The binder covered a surface of strands and adjoining loops on a conserved UPF0345 family protein from Gammaproteobacteria. Exposed backbone and small polar side chains lay there among aromatic rings and acidic groups.

Target sequence: MKSIGFSSSSTGRASVGVMVEGEYTFSTAEPEEMTVISGALNVLLPDATDWQVYEAGSVFNVPGHSEFHLQVAEPTSYLCRYL

Starting antibody Fv: VH: EVQLVQSGAEVKKPGASVKVSCKASGYTFTKESMHWVRQAPGQGLEWIGGIWPRSDYTIYRRKFQGRVTMTADTSTSTVYMELSSLRSEDTAVYYCARHDGSPLDYWGQGTLVTVSS VL: DVQVTQSPSSLSASVGDRVTITCRSSQSDFGGRFGDVLSWYLHKPGKAPQLLIYEASKRASGVPDRFSGSGSGTDFTLTISSLQPEDFATYYCMQSDEYPITFGQGTKVEIK

Computed backbone of the complex, before any changes:
């Protein structure tokens, strides 16, 4: 995974990046808004028992002080906003 | 009050397996993940892996992949860690710790595992 | 994987001293997430590690005010404003922003 962090008046604190094929798990401090730009993410959210696929153009939210899991089948780009 | 109570110390020979238990109380067991961290003599803290009891999802640190198995029994609020093919460098204190969103906030008392020939 | 490096590895101090320990994450060098999911622990021999600070700057319940955390991105600091006799221990930073969870190598704070 490669990403770039930034802050702007339109996004607040954010990161943009690319995840290669693999499995990922992240913790959150602040709530996060994840936007899939290209590719797809298979996501297990903190309170979920089932995985959900999010394709390009999709948005999902993760609670703060929490965790979420990702499965990535091919290189996938994203924008994360820290809310 | 959150409590994590681990099984007692173990002495094992190289090549054997060990299974350490961690019984949780004082919170909703399925809402938080449980992790295992060890400290070998003279070394720092080392994360081994974690389990999410709600989904049975597990993550293991790569160096332990293939030798470690973590399981959760929701009926007893207990997590188990089994480490196989033990070597002398696996001698350590093994801790379970609850991951509350971001930190490992509550820790068990530790279980000494000694591997000696 | 995200690596975290503590500085210094050890230090000698007297009761009443101000102590500063730093933790640097590899992820903000054009990689990783920037969620500031960093924790600080106190560890004494024969005892379980004790959480001091989480999410970079939040003090855990029951932790004295002399402990504070700061920083964001790659550079994080634990400060003990006035060292007490019970504070002689080994301190670890831990990142969990991205799995696998990784700890710093530890900083041993010893009596001078």
């Amino acid at each position: 995974m490669k990403s770039i962090g930034f802050s702007s008046s339109s996004t607040g604190r954010a990161s943009v990046g690319v995840m290669v094929e693999g499995e990922y798990t992240f913790s959150t401090a602040e709530p996060e808004e994840m936007t899939v730009i290209s590719g797809a993410l298979n996501v297990l959210l903190p309170d979920a028992t089932d995985w959900q696929v999010y394709e390009a153009g999709s948005v999902f939210n993760v609670p703060g002080h929490s965790e979420f899991h990702l499965q990535v089948a091919e290189p996938t780009s994203y924008l994360c906003r820290y809310l | 009050e959150v409590q994590l109570v681990q099984s007692g110390a173990e002495v094992k020979k190289p090549g054997a397996s060990v299974k350490v238990s961690c019984k949780a109380s004082g919170y909703t067991f399925t809402k938080e993940s449980m992790h295992w961290v060890r400290q070998a003599p003279g070394q720092g803290l080392e994360w081994i892996g974690g389990i999410w009891p709600r989904s049975d999802y597990t993550i293991y640190r790569r160096k332990f992949q293939g030798r470690v198995t973590m399981t959760a029994d929701t009926s007893t609020s207990t997590v188990y860690m089994e480490l196989s093919s033990l070597r002398s460098e696996d001698t350590a204190v093994y801790y379970c710790a609850r991951h509350d969103g971001s930190p490992l906030d509550y820790w068990g008392q530790g279980t000494l595992v000694t591997v000696s020939s | 994987d995200v690596q975290v490096t503590q500085s210094p590895s050890s230090l000698s101090a007297s009761v009443g001293d101000r102590v500063t320990i730093t933790c640097r994450s590899s992820q903000s060098d054009f990689g990783g997430r920037f969620g500031d999911v960093l924790s600080w622990y106190l560890h004494k021999p024969g005892k379980a590690p004790q959480l001091l600070i989480y999410e970079a700057s939040k003090r855990a319940s029951g932790v004295p005010d002399r402990f504070s955390g700061s920083g964001s991105g790659t550079d994080f600091t634990l400060t003990i404003s006035s060292l007490q006799p019970e504070d002689f221990a080994t301190y670890y930073c831990m990142q969990s922003d991205e799995y696998p969870i990784t700890f710093g190598q530890g900083t041993k704070v010893e009596i001078k």

All structures and binding outcomes here were predicted by computer, and none was measured. Binder residues are marked VH or VL and numbered sequentially along each chain, while unmarked residues belong to the target. Each variant was built on the best design so far and compared with it.

## Variant 1

VL Glu55 to Tyr, VL Ser96 to Leu and VL Tyr99 to Lys gave a predicted loss. The lysine formed a salt bridge with Glu67 but gave up the ring's packing against it, and the leucine lacked serine's backbone pairing with Ser27. Matching charges apparently could not make up for a poorer fit.

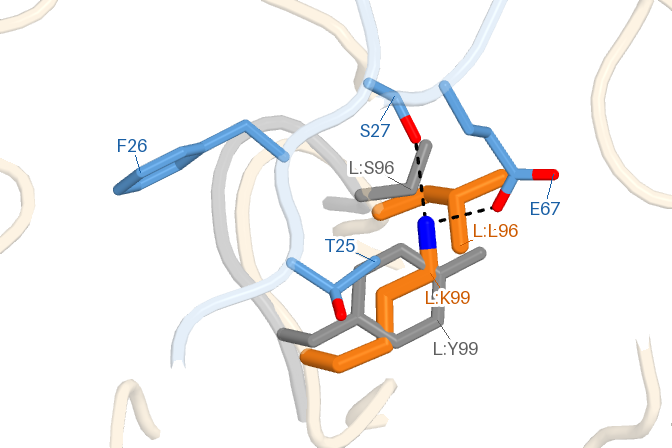
VL Tyr99 to Lys and VL Ser96 to Leu near Ser27 and Glu67, with old side chains gray, new ones orange and target residues blue. The close-ups each come from a single predicted structure, whose polar contacts are dashed; the text goes by what most predictions agree on, which may be fewer bonds.

## Variant 2

With VH Gly101 to Glu and VL Arg33 to Pro, computed binding went down. The arginine had touched Phe26, hydrogen-bonded to the Ser27 backbone and paired with Glu32; proline did none of this. The new glutamate rested on His65, though its charge may have been unwelcome near Glu67.

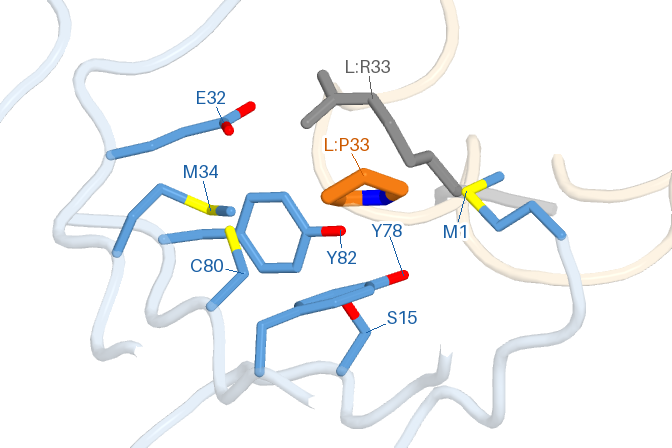
VL Arg33 to Pro, with Glu32 and Tyr82.

## Variant 3

VH Ser102 to Gln and VL Val37 to Tyr left predicted binding about level and were not kept. Glutamine lost serine's hydrogen bond to His65, while tyrosine preserved valine's contacts with Ser27 and Ala29 but not Thr28.

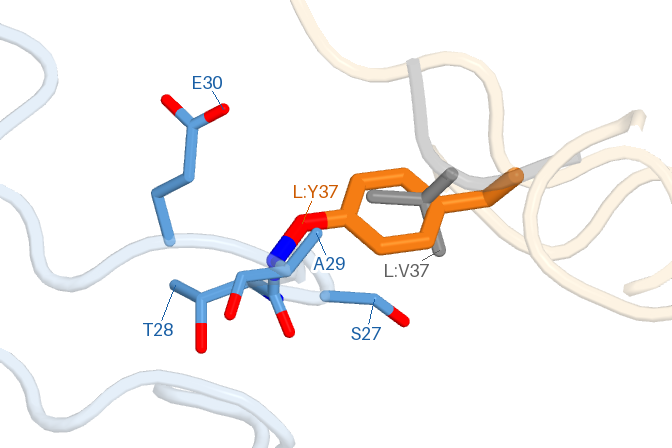
VL Val37 to Tyr beside Ser27, Thr28 and Ala29.

## Variant 4

VH Asp100 to Asn, VL Val37 to Phe and VL Tyr99 to Phe produced a predicted gain, and all were carried forward. VL Phe37 covered Ser27, Thr28 and Ala29 with a larger nonpolar side chain. VL Phe99 lost the hydroxyl's bond to Glu67 but still lay against Thr25 and Glu67.

The asparagine gave up hydrogen bonds to His65, while the neighboring VH Gly101 backbone gained one to Glu67. Removing a negative charge near that glutamate may have helped, although no change was tested alone.

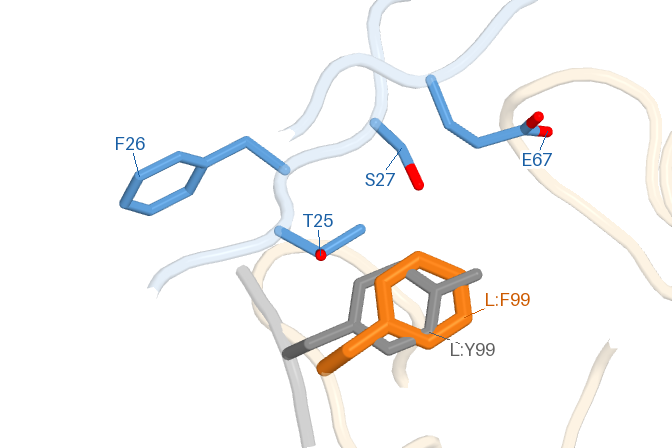
VL Tyr99 to Phe beside Thr25 and Glu67.

## Variant 5

VH Asn100 to Ser, VL Phe37 to Leu and VL Asp97 to Tyr caused a large predicted loss. The changes removed the ring over Ser27 to Ala29 and enlarged a residue whose backbone had paired with Ser27. The binder could not be placed reliably, so the cause remained unclear.

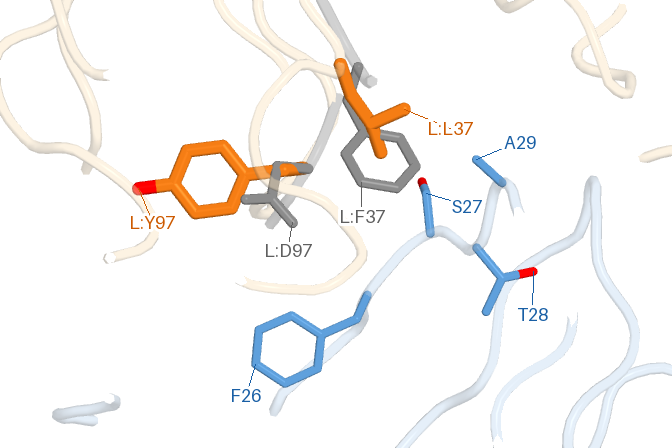
VL Phe37 to Leu and VL Asp97 to Tyr near Ser27, overlaid on the earlier pose.

## Variant 6

VH Trp52 to Tyr with VL Phe99 to His made a much poorer predicted binder. Tyrosine retained tryptophan's contacts with Glu67 and His69 but no longer reached Thr25, and histidine lost the packing on Glu67. The smaller, more polar rings probably covered this shared patch less well.

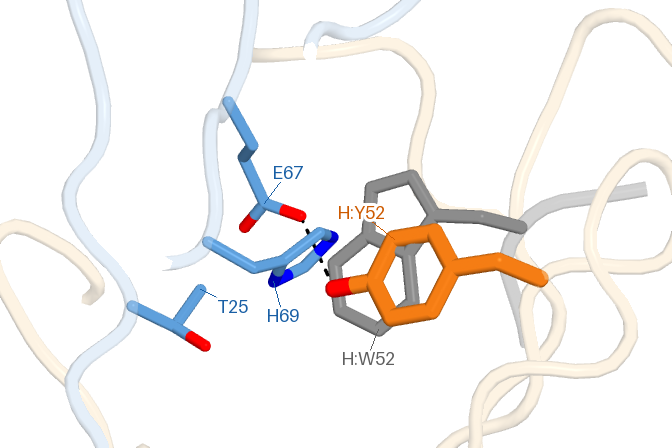
VH Trp52 to Tyr among Thr25, Glu67 and His69.

## Variant 7

Computed binding went up with VL Gln27 to His and VL Gly32 to Pro, and both were kept. The glutamine had only grazed Met1, and neither new residue made a consistent contact, so contacts did not explain the gain. Proline restricts the backbone and may have steadied the first VL binding loop.

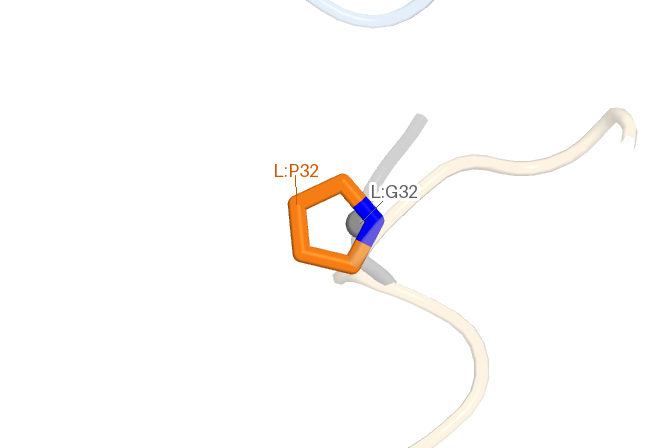
VL Gly32 to Pro, with no target residue near enough to draw.

## Variant 8

VH Arg54 to Tyr, VL Arg33 to Asn and VL Phe99 to Ser were expected to hurt badly. The VH arginine had touched Asp47, the VL arginine had paired with Glu32, and the phenylalanine had covered Thr25 and Glu67. Lost charge and packing were plausible causes, but no dependable bound structure emerged.

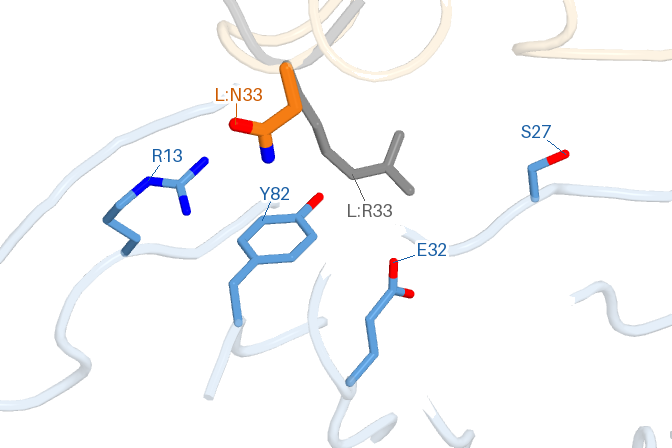
VL Arg33 to Asn near Glu32 and Tyr82, overlaid on the earlier pose.

## Variant 9

VH Trp52 to Tyr, now with VL Asp97 to Met, gave a predicted loss. Tyrosine again missed Thr25, whereas methionine preserved the backbone pairing with Ser27. Elsewhere, VL Arg33 traded Glu32 for Glu30 and approached the like-charged Arg13. The milder loss than in variant 6 hinted that VL His99 had carried its own cost there.

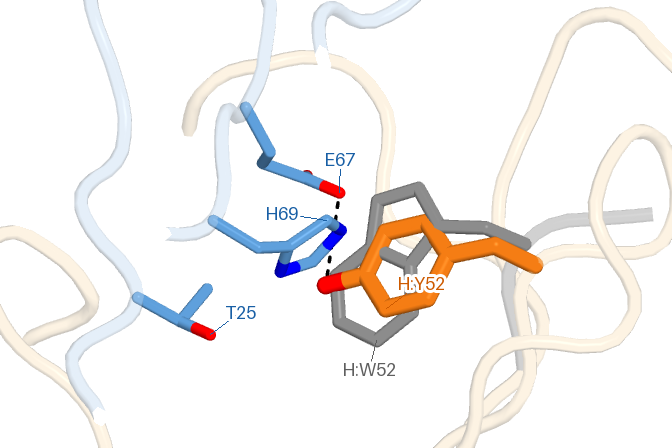
VH Trp52 to Tyr, with Thr25, Glu67 and His69.

## Variant 10

Computed binding fell sharply with VH Gly101 to Glu, VL Glu98 to Asn and VL Phe99 to His. Glycine's backbone bonds to Ser27 and Glu67 gave way to glutamate packing on His65. Asparagine still touched Phe26, but histidine lost contact with Glu67, suggesting that both chains had loosened their hold on that residue.

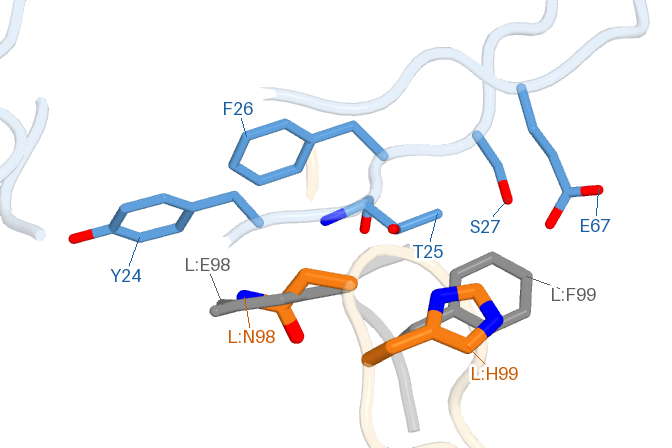
VL Phe99 to His and VL Glu98 to Asn near Thr25, Phe26 and Glu67.

## Variant 11

VL Glu98 to Leu and VL Phe99 to Arg yielded a poorer predicted binder. Leucine stayed on Phe26, and arginine added a hydrogen bond to Ser27 and a salt bridge to Glu67. However, Glu67 lost both the ring packing and its bond from VH Gly101. As in variant 1, a positive charge seemed a poor substitute for the ring.

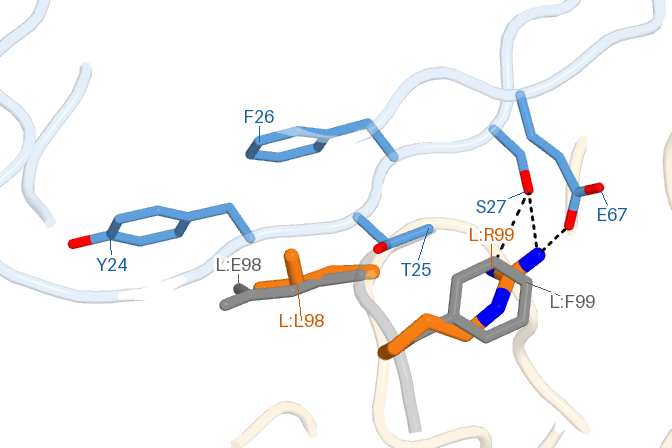
VL Phe99 to Arg and VL Glu98 to Leu near Phe26, Ser27 and Glu67.

## Variant 12

A large predicted loss followed VH Trp52 to Tyr, VH Arg54 to Leu and VH Tyr57 to Ser. Leucine kept the contact with Asp47, but the new tyrosine left Thr25, Glu67 and His69 for Pro46. Serine hydrogen-bonded to His69 where a ring had spanned Leu44, Trp51 and His69, probably leaving that largely nonpolar patch poorly covered.

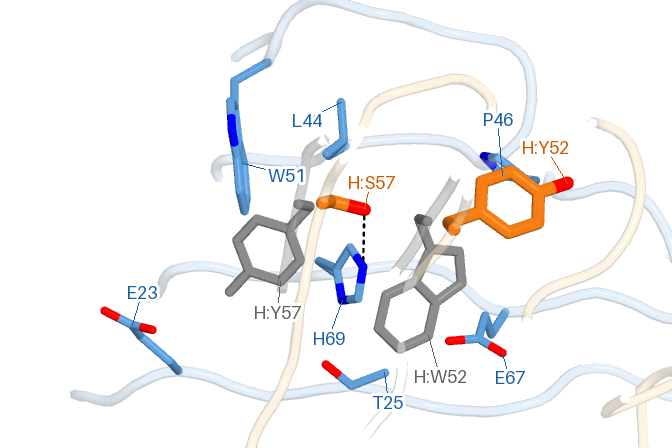
VH Tyr57 to Ser and VH Trp52 to Tyr, with Leu44, Pro46, Trp51 and His69.

## Variant 13

VH Tyr57 to Phe, VL Glu55 to Gln and VL Asp97 to Glu sent computed binding far down. The original residues had, respectively, covered the Leu44 patch, brushed His65 and paired with the Ser27 backbone. With no trustworthy placement of the variant, contacts could not explain why such conservative changes cost so much.

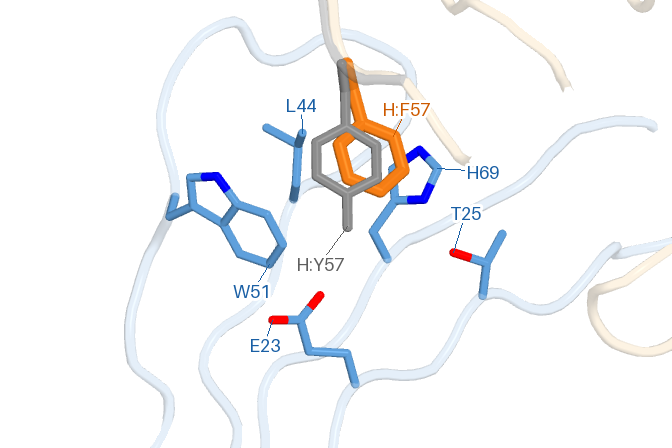
VH Tyr57 to Phe near Leu44, Trp51 and His69, overlaid on the earlier pose.

## Variant 14

VH Ser102 to Thr and VL Glu98 to Ile were expected to help, and both were retained. Threonine, with its extra methyl group, reached Ala29 where serine had lacked a stable contact. Isoleucine replaced a charged side chain against Phe26. Either could have improved nonpolar packing.

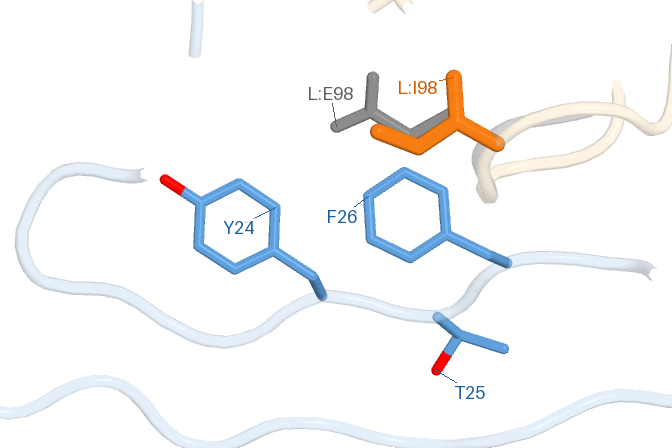
VL Glu98 to Ile beside Tyr24, Thr25 and Phe26.

## Variant 15

VL Arg33 to Lys, VL Phe37 to Thr and VL Ser96 to Leu brought a large predicted loss. Lysine maintained the Glu32 salt bridge and leucine the backbone bond to Ser27, but threonine scarcely reached the stretch that phenylalanine had covered. That gap may have unsettled the interface, since VH Ser33 and VH Gly101 also lost their bonds to Glu67.

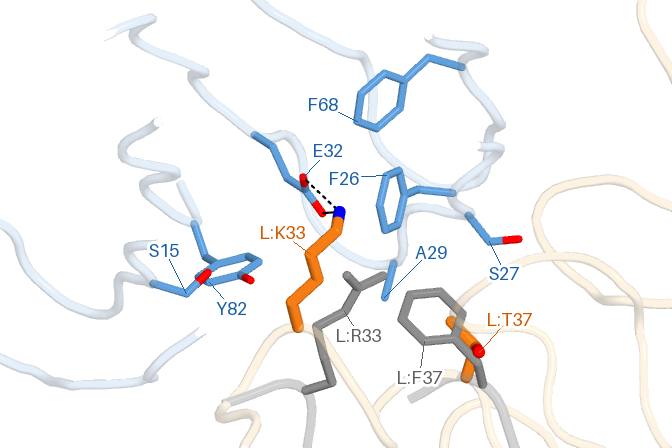
VL Arg33 to Lys and VL Phe37 to Thr, with Ser27, Ala29 and Glu32.

## Variant 16

VH Asn100 to Gly, VL Ile98 to Glu and VL Phe99 to His made a far poorer predicted binder. Histidine both touched and hydrogen-bonded to Glu67 this time, but VH His99 and VH Gly101 lost their bonds to it. Charge returned beside Phe26, and glycine, though hardly in contact itself, may have made the third VH binding loop too flexible.

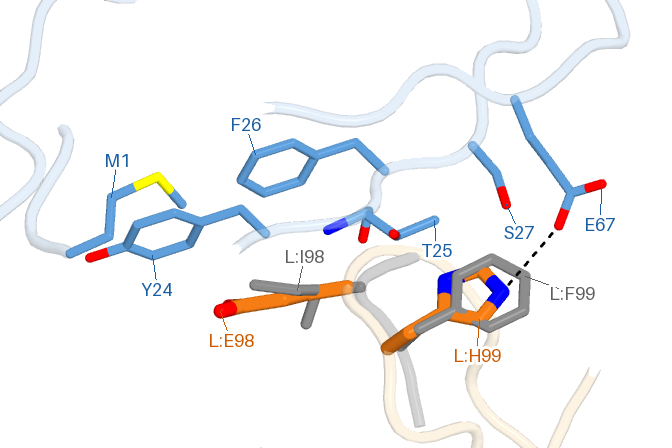
VL Phe99 to His and VL Ile98 to Glu near Thr25, Phe26 and Glu67.

## Variant 17

With VL Pro32 to Glu and VL Phe34 to Trp, computed binding dropped steeply. The proline had by now settled against Gly5 and Tyr82. Glutamate made hydrogen bonds to Ser3, Gly5 and Ser15, and tryptophan reached Arg13, Ala14 and Tyr82 where phenylalanine had been idle. Yet the binder shifted, and VH Trp52 lost its packing on Thr25 and Glu67. Contacts at the edge seemed to come at the center's expense.

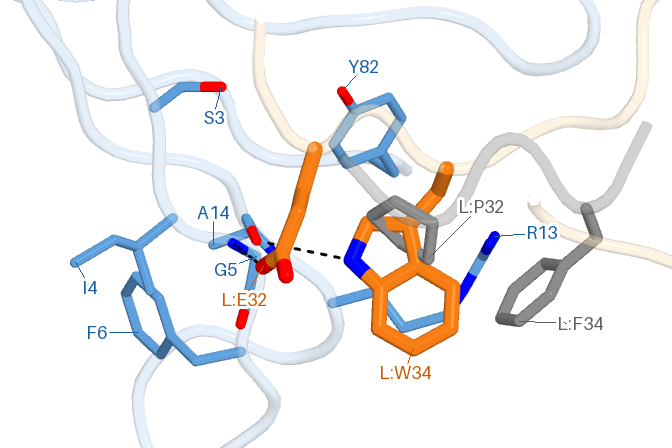
VL Pro32 to Glu and VL Phe34 to Trp near Ser3, Arg13 and Tyr82, with the old binder overlaid on the new pose.

## The resulting design

Variant 14 was the best overall, a far better predicted binder than the start, with a confidently modelled interface. It carried VH Asn100 and VH Thr102, together with VL His27, VL Pro32, VL Phe37, VL Ile98 and VL Phe99.

Final sequence: VH: EVQLVQSGAEVKKPGASVKVSCKASGYTFTKESMHWVRQAPGQGLEWIGGIWPRSDYTIYRRKFQGRVTMTADTSTSTVYMELSSLRSEDTAVYYCARHNGTPLDYWGQGTLVTVSS VL: DVQVTQSPSSLSASVGDRVTITCRSSHSDFGPRFGDFLSWYLHKPGKAPQLLIYEASKRASGVPDRFSGSGSGTDFTLTISSLQPEDFATYYCMQSDIFPITFGQGTKVEIK

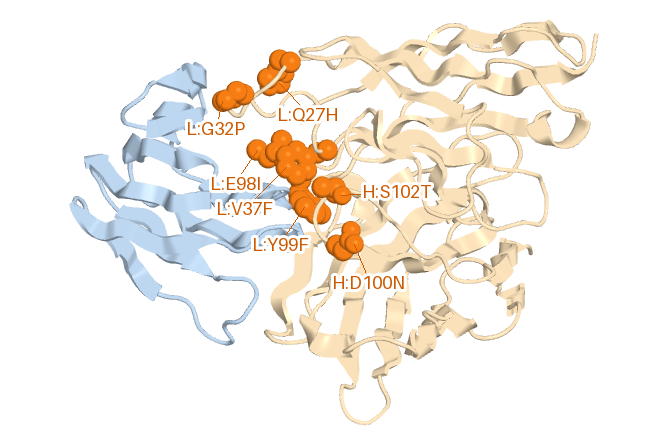
The final complex, with the target pale blue, the binder pale orange and side chains that differ from the start as orange spheres.

## What the target wanted

Because changes always came in groups, preferences at single positions remained inferences. The predictions favored aromatic cover of Thr25 and Glu67 by VH Trp52 and VL Phe99, with hydrogen bonds to Glu67 from VH Ser33, VH His99 and the VH Gly101 backbone. The backbones of VL Asp97 and VL Phe99 paired with the target strand at Ser27 and Thr25.

Around that center, they favored nonpolar packing: VL Ile98 on Phe26, VL Phe37 over Ser27 to Ala29, VH Thr102 on Ala29, and VH Tyr57 on Leu44 and Trp51. At the edge, they preferred a rigid VL Pro32 and a positive VL Arg33 facing Glu32. They disfavored designs that shrank the aromatic residues, put glutamate at VH position 101, placed histidine, serine or a positive charge at VL position 99, or gained peripheral contacts while loosening the hold on Thr25 and Glu67.